# Minibinder mutations against an Actinomadura STAS domain protein

The chemical problem at this site is to cover greasy side chains that lie among charged ones. The target, a STAS domain-containing protein from Actinomadura, presents leucines, valines and aromatic rings alongside several aspartates, an arginine and a histidine. A binder has to bury the first group while leaving the second with polar partners or access to water.

Target sequence: MTGLAVERPPGRGDLRERSALLRLDGTFEPPYLVVDGDVDIGTLAMFTAALSRMLAHGSGDVWVDAERLRFIDVGGLRAIASAACRLGLQDRRLVLRAVAPHLVDLMDLVGWSQIANLVMLAREPRAVREAPPAGAAG

Starting minibinder, 91 residues: MDAKTLIERLKEIRDKGDFKYDDESKDIIYDVAEFARNDIYKKDKEKFRILLGQLKKFKSLIKNPFGGIDKDKVSDILDQIIRTLEDFLKQ

Predicted complex (target, then binder):
Amino acid sequence: MTGLAVERPPGRGDLRERSALLRLDGTFEPPYLVVDGDVDIGTLAMFTAALSRMLAHGSGDVWVDAERLRFIDVGGLRAIASAACRLGLQDRRLVLRAVAPHLVDLMDLVGWSQIANLVMLAREPRAVREAPPAGAAG
Amino acid sequence: MDAKTLIERLKEIRDKGDFKYDDESKDIIYDVAEFARNDIYKKDKEKFRILLGQLKKFKSLIKNPFGGIDKDKVSDILDQIIRTLEDFLKQ
Repeated sequence: MTGLAVERPPGRGDLRERSALLRLDGTFEPPYLVVDGDVDIGTLAMFTAALSRMLAHGSGDVWVDAERLRFIDVGGLRAIASAACRLGLQDRRLVLRAVAPHLVDLMDLVGWSQIANLVMLAREPRAVREAPPAGAAG
Repeated sequence: MDAKTLIERLKEIRDKGDFKYDDESKDIIYDVAEFARNDIYKKDKEKFRILLGQLKKFKSLIKNPFGGIDKDKVSDILDQIIRTLEDFLKQ
């Protein structure tokens, strides 16, 4: 049963941080962080601290799940890039999952697409994604 | 950095006409991209996407390792970026 290639969902509350705009849930074994909400000036310290804890605990690649990430500013992207560089010193990678295409473009523009230990996995397009859903976040 | 300062820096680069992929060009691309993401996106997602595309074009035109820089196209894209930022300031 062990060794299946499926990323594990958030499990126990090894890391659980809450604010009005950002919810972080993570496990240290395997290192997997779910980011739900907004990363901006008001939540950046919370996000950065969570990344540091993810890097300090566990082994192997660190997964950051952006499926429910509604917004991230350039400060938040810098924190991800910095974490990837730090993981690279340990021969580990940061895997950013479910990245919106425009965030991949933004990372390239600001010069962080060339970080060898940062892997960005694109968000899968769906037929209904482009329908006008009520209250859709960008 | 605010949009007025970015506009002034972009105008200086356009008017100087010495287009190259150097630290100044990298810095202005970064600073405009940061403003677009941090200050424009939540207010106007379409203007963010337009500006992002304009920045990609600007970078592409000056980061050409084997060709000469097309100064007319670079000046034109810089004008477009400036206009997009000016339009944002008016809303």

Binder helix 2 runs past the target's Phe71–Val74 stretch, while helix 3 lies along the target helix that carries His102, Leu106 and Leu109. Each round mutates the parent, meaning the best design so far. All structures and changes in binding described here are computed predictions, not measurements.

## Round 1: I29N/L52T

Binder Ile29, in helix 2, rests against target Leu109, and Leu52, in helix 3, touches Leu106 and Leu109. Versus the parent, the I29N/L52T variant is predicted to be the far weaker binder. It cannot be placed reliably on the target, and the parent stays. Both mutations put polar groups against leucines, which probably costs hydrophobic burial, though their shares cannot be separated.

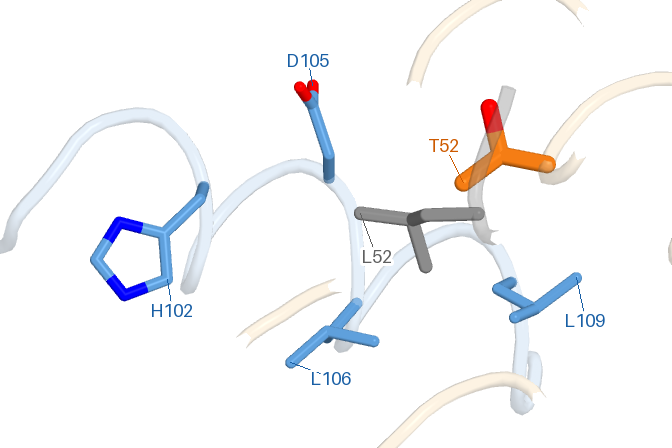
L52T beside target His102, Asp105, Leu106 and Leu109, with the old side chain gray, the new one orange and target residues blue. These views use one predicted model apiece and draw its polar contacts as dashes; the text goes by what most predictions agree on, which may be fewer bonds.

## Round 2: Y30W/K45L

Binder Tyr30 touches target Val74, Val110 and Trp112 and hydrogen-bonds to Arg78, while Lys45 in helix 3 has no lasting contact. The Y30W/K45L change seems to hurt predicted binding badly and is dropped. No trustworthy complex emerges. Tryptophan is larger and lacks the tyrosine hydroxyl, so it may fit this spot poorly, but an effect of K45L cannot be excluded.

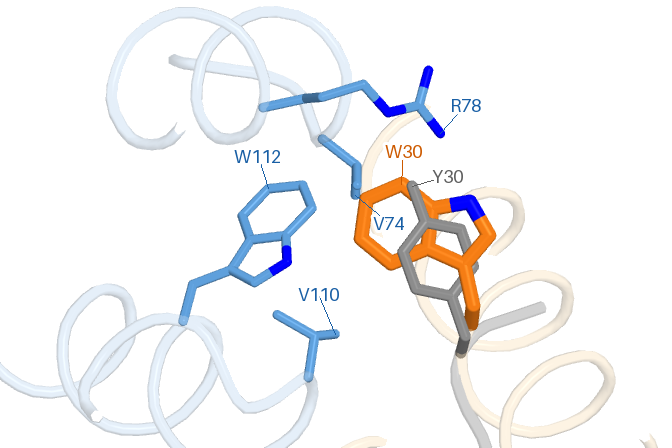
Y30W with target Val74, Arg78, Val110 and Trp112.

## Round 3: L55A

Binder Leu55, in helix 3, leans on target Leu109. Against the target, L55A makes for a better binder in the prediction, and it becomes the parent. Alanine still reaches Leu109, and binder Ala33 now does too, while Phe48 loses His102 and Lys56 no longer lies closely against Asp105. The helices may settle differently around Leu109, but these contacts do not clearly explain the gain.

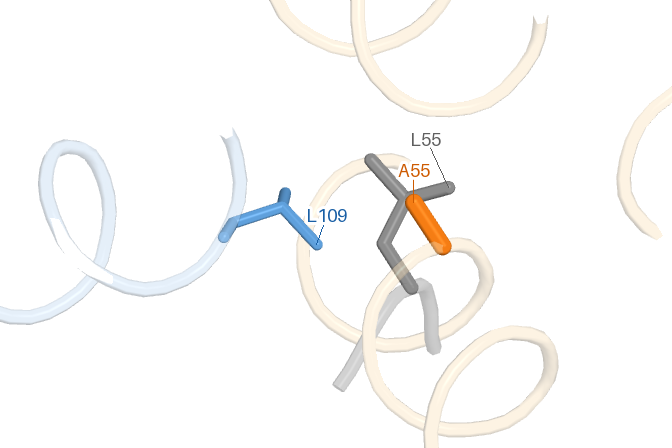
L55A next to target Leu109.

## Round 4: E34V/N38Y

In binder helix 2, Glu34 lies against target Val74, and Asn38 touches Asp73 and hydrogen-bonds to the Val74 backbone. Grafting E34V/N38Y onto the parent is predicted to loosen its grip sharply, so neither is kept. The variant's placement is uncertain. Tyrosine is probably too long to reproduce the backbone bond, and valine is a poor helix former, so either could be responsible.

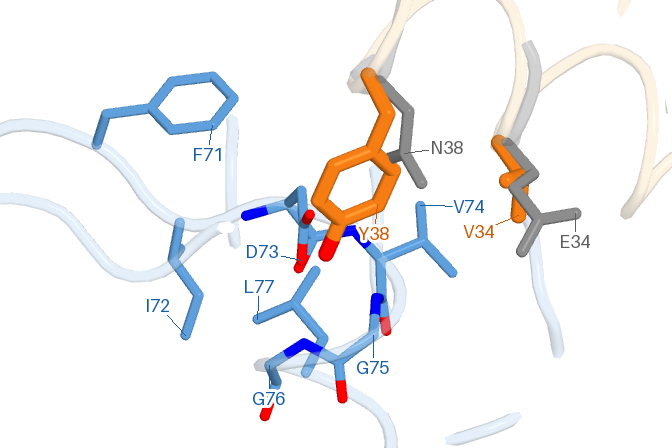
E34V/N38Y overlaid on the earlier design's pose, with target residues Phe71 through Leu77.

## Round 5: A33W/E34F

Binder Ala33 touches target Leu109, and its neighbor Glu34 touches Val74. With A33W/E34F in place, predicted binding falls steeply, and the parent is unchanged. There is no dependable pose to inspect. An alanine that already reaches the target probably has little space around it, and adjacent aromatic rings could hold helix 2 off the surface.

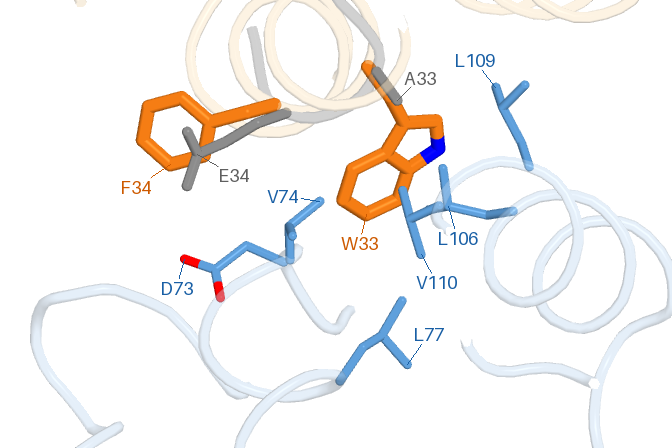
A33W/E34F overlaid on the earlier design's pose, near target Asp73, Val74, Leu106, Leu109 and Val110.

## Round 6: Y30A/A33F

This pair replaces binder Tyr30, the partner of target Val74, Arg78, Val110 and Trp112, and Ala33, which meets Leu109. Versus the parent, Y30A/A33F is expected to bind far more weakly and is discarded. No convincing binding mode is found. Moving the ring along the helix gives up the tyrosine's hydrogen bond and may also crowd position 33.

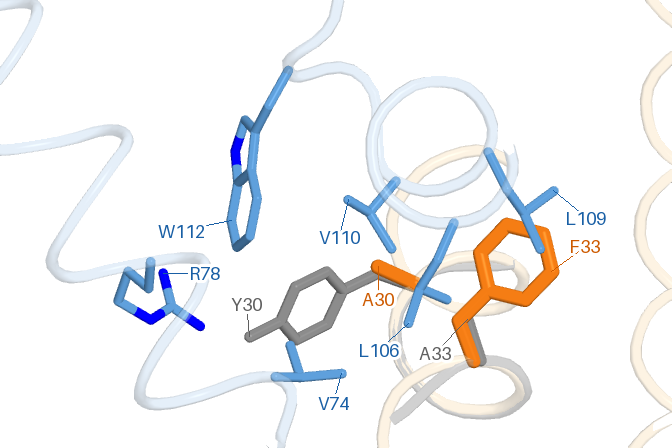
Y30A/A33F overlaid on the earlier design's pose, with target Val74, Arg78, Leu109, Val110 and Trp112.

## Round 7: R49F/A55L

In binder helix 3, Arg49 makes no persistent contact, and Ala55 touches target Leu109. The R49F/A55L change seems to help predicted binding, and it gives the new parent. Phe49 lies against target His102, as Phe48 does once more, and Leu52 extends to His102 and Asp105. The restored Leu55 touches Leu109, while Ala33 loses that contact.

This design differs from the start only by R49F and is favored over a parent that had already surpassed the start. That points to the phenylalanine as useful, probably because it helps enclose the histidine ring. It does not show that leucine is better than alanine at position 55.

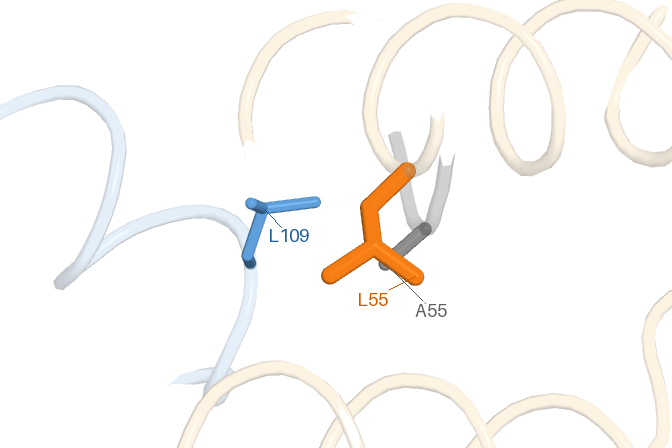
A55L next to target Leu109.

## Round 8: R37N/N38D

Binder Arg37 spans target Phe71, Asp73, Val74 and Leu106, with hydrogen bonds to His102 and the Ile72 backbone. Binder Asn38 touches Asp73 and bonds to the Val74 backbone. Against the target, R37N/N38D makes for a better predicted binder, and both mutations are carried forward.

Asn37 keeps the Ile72 bond and the Leu106 contact. Binder Asp38 keeps the Val74 bond and lies against both Val74 and Asp73, despite sharing the latter's negative charge. Elsewhere, binder Ala33 regains Leu109 and Tyr41 reaches His102, while Lys42 loses its salt bridge to target Asp40. Short side chains that preserve the backbone bonds may let helix 2 seat more snugly, but neither mutation can be credited alone.

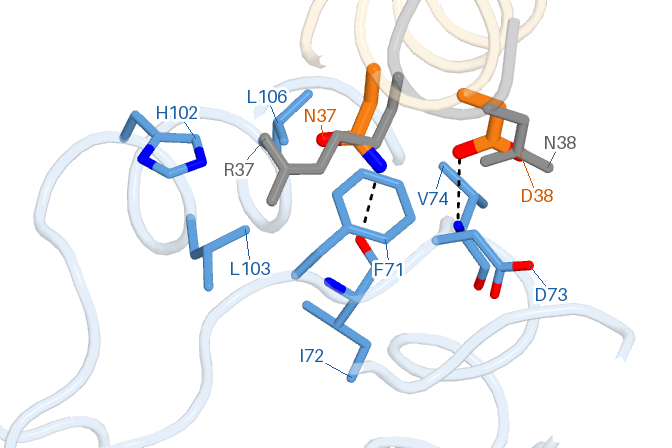
R37N/N38D with target Phe71, Ile72, Asp73, Val74, His102 and Leu106.

## Round 9: N37M/K63M

Binder Asn37 bonds to the target's Ile72 backbone and touches Leu106, whereas Lys63 in helix 3 has no regular partner. Grafting N37M/K63M onto the parent greatly loosens its modelled grip, and the pair is dropped. Met37 touches target Phe71, Leu103 and Leu106, but the backbone bond is gone and binder Ala33 loses Leu109. Met63 stays out of contact. Added nonpolar contact probably cannot replace that bond, although K63M may contribute to the loss.

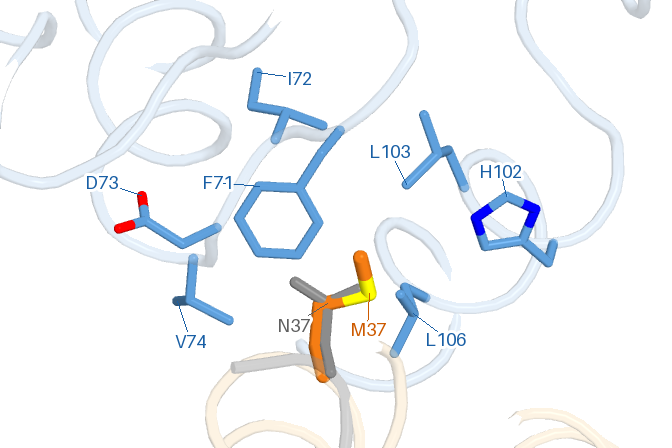
N37M among target Phe71, Ile72, Leu103 and Leu106.

## Round 10: A33S/K59R

Binder Ala33 touches target Leu109, and Lys59 in helix 3 engages Asp108 through a salt bridge and a hydrogen bond to its backbone. With A33S/K59R in place, predicted binding stays about level, so the parent is retained. Ser33 only grazes Leu106, Leu109 and Val110. Arg59 keeps both polar links and also rests against Asp108. These conservative swaps appear tolerated, though opposing effects could be cancelling.

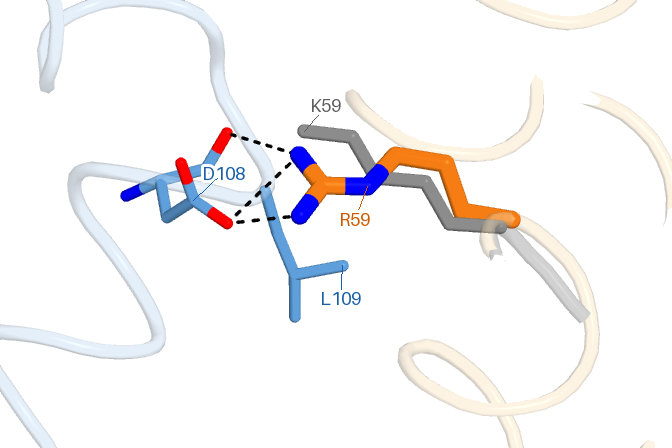
K59R beside target Asp108 and Leu109.

## Round 11: N37K

This mutation replaces only binder Asn37, the partner of target Leu106 and the Ile72 backbone. Versus the parent, the N37K variant is probably a much weaker binder, and it is set aside. The prediction does not settle on a pose. Length or positive charge alone is an incomplete explanation, since arginine occupied this position in earlier parents. Asparagine and arginine both have flat hydrogen-bonding groups, and lysine's flexible amine may hold the backbone less well in partly nonpolar surroundings.

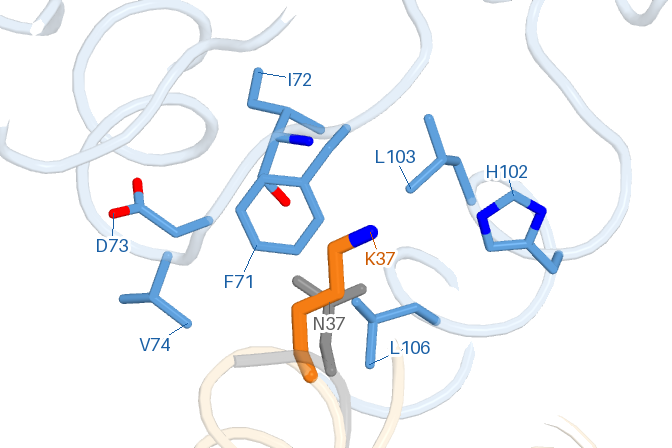
N37K with target Phe71, Ile72, Asp73, His102 and Leu106.

## Round 12: A33L

Binder Ala33 meets target Leu109 with just a methyl group. The A33L change seems to hurt predicted binding and is not kept. Leu33 reaches both Leu106 and Leu109, but binder Leu55 loses Leu109, and Lys59 gains contact with that leucine while losing its Asp108 salt bridge. Extra bulk on helix 2 apparently disturbs helix 3, which is consistent with the aromatic variants at position 33.

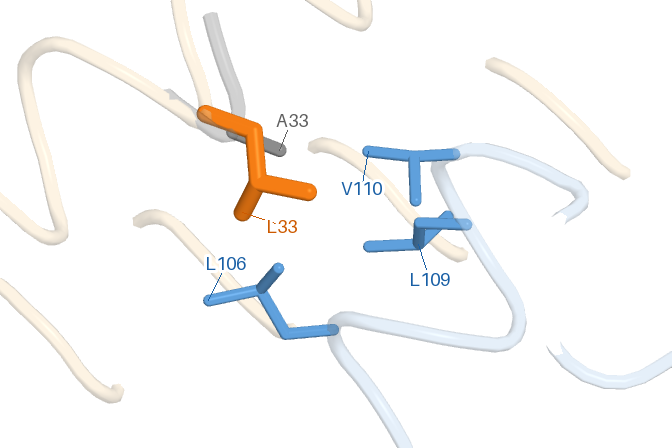
A33L facing target Leu106, Leu109 and Val110.

## Round 13: I29L/K42N

Binder Ile29 touches target Leu109, while Lys42 lies against Phe71 and forms a salt bridge with the target's Asp38. Against the target, I29L/K42N makes for an essentially unchanged binder in the prediction, and the parent stands. Leu29 only brushes Leu109, which binder Lys59 now touches. Asn42 keeps the Phe71 contact without the salt bridge, suggesting that this charge pair adds little.

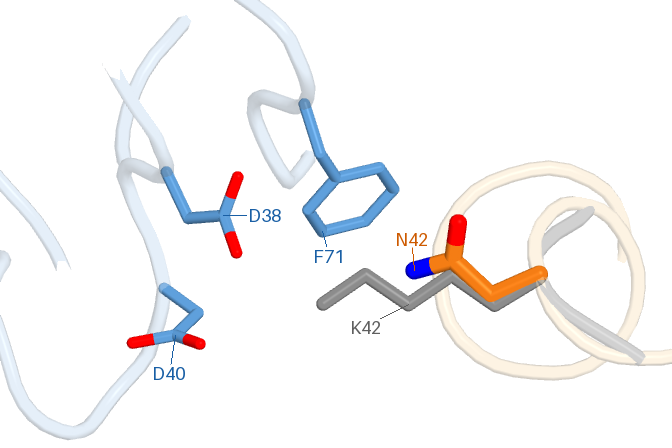
K42N near target Asp38, Asp40 and Phe71.

## Round 14: I29L

Here binder Ile29, which rests on target Leu109, changes by itself. Grafting I29L onto the parent leaves its predicted grip about the same, so isoleucine stays. Again Leu29 makes only a glancing contact and Lys59 picks up Leu109. A similarly sized aliphatic residue appears adequate, and the result implies that K42N was also close to neutral in the previous round.

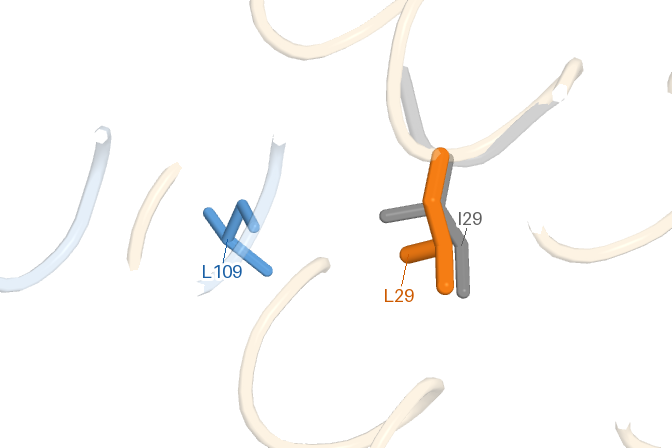
I29L next to target Leu109.

## Round 15: F48W

Binder Phe48, in helix 3, touches target His102 and Leu106. With F48W in place, computed binding falls, and phenylalanine is retained. Trp48 keeps His102 but loses Leu106. The larger ring system probably cannot sit where it reaches both.

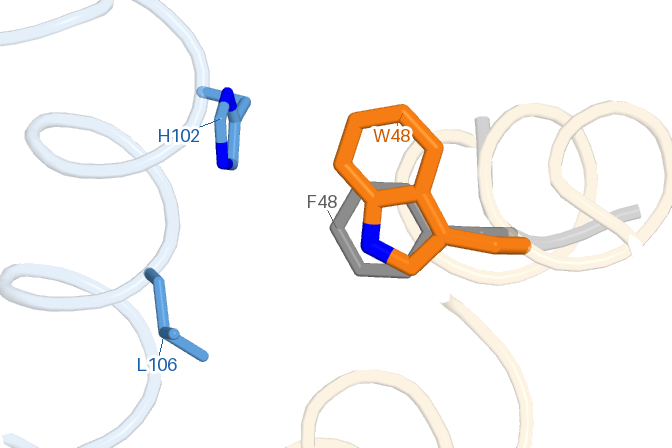
F48W with target His102 and Leu106.

## Round 16: A33F/N37R

Binder Ala33 touches target Leu109, and Asn37, a helical turn away, holds the Ile72 backbone and touches Leu106. Versus the parent, A33F/N37R is predicted to bind far more weakly and is dropped. Its position on the target is unresolved. Crowding by Phe33 would fit the other large substitutions there, but arginine's return, now beside binder Asp38, may also matter.

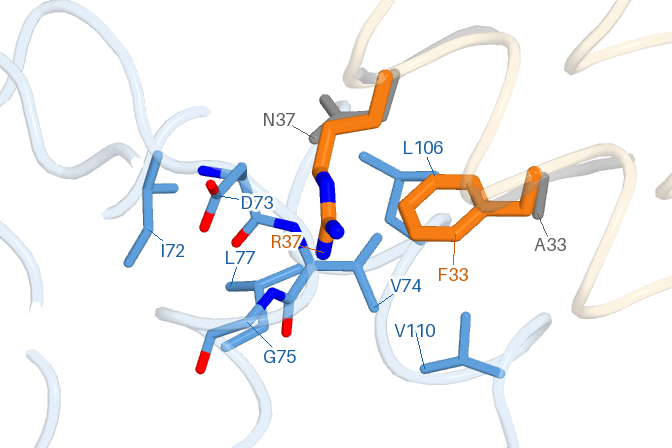
A33F/N37R overlaid on the earlier design's pose, with target Ile72, Asp73, Val74, Leu106 and Val110.

## Round 17: I29W

Binder Ile29 supplies an aliphatic contact to target Leu109. The I29W change seems to hurt predicted binding, so the parent remains. Trp29 hydrogen-bonds to the Leu109 backbone in place of the nonpolar contact. Because leucine is tolerated while scarcely touching Leu109, the cost may come from accommodating the bulky ring more than from the lost contact.

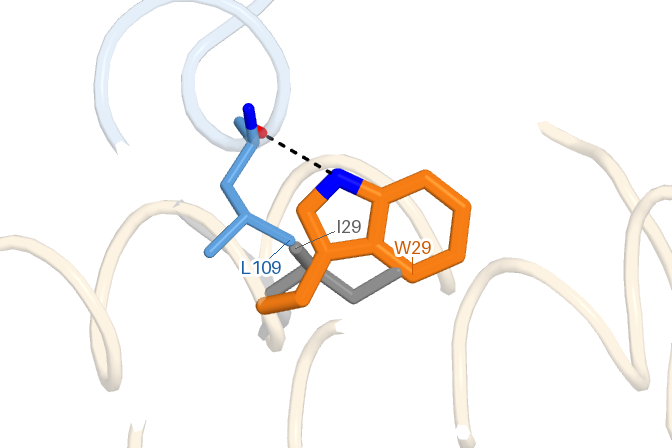
I29W next to target Leu109.

## What the target wants from a binder

The best design overall comes from round 8 and carries R37N/N38D/R49F relative to the start. It is predicted to bind far better than the starting design, and its interface is modelled with confidence.

Final sequence: MDAKTLIERLKEIRDKGDFKYDDESKDIIYDVAEFANDDIYKKDKEKFFILLGQLKKFKSLIKNPFGGIDKDKVSDILDQIIRTLEDFLKQ

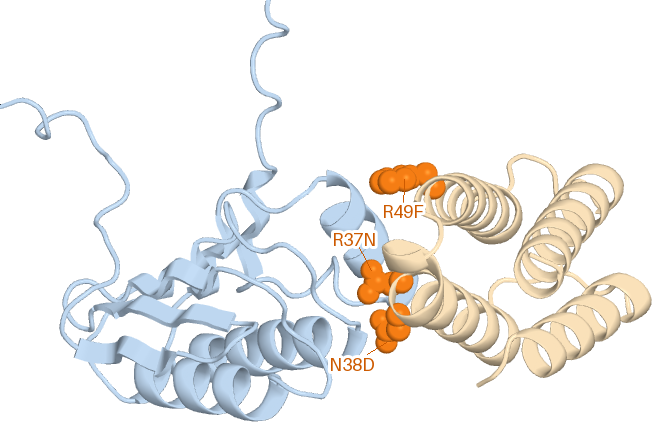
The final complex, with the target pale blue, the binder pale orange and side chains that differ from the start as orange spheres.

The predictions favor hydrogen bonds from binder positions 37 and 38 to the target backbone at Ile72 and Val74, best supplied here by asparagine and aspartate together. They also favor enclosing target His102 and Leu106 with binder Tyr41, Phe48, Phe49 and Leu52. Around target Leu109, they favor a medium aliphatic residue at binder position 29, a small one at 33, and leucine or alanine at 55.

Binder Tyr30, linking target Arg78 with Val110 and Trp112, and Glu34, against Val74, are worth keeping, though neither is mutated alone. Binder Lys56 and a basic residue at 59 complement target Asp105 and Asp108, whereas the salt bridge from Lys42 looks dispensable.

The predictions argue against bulk at binder position 33, tryptophan at 29 or 48, lysine and probably methionine at 37, and making 29 and 52 polar together. On this surface they favor side chains that fit the available space and preserve the backbone hydrogen bonds over ones that are simply larger or greasier.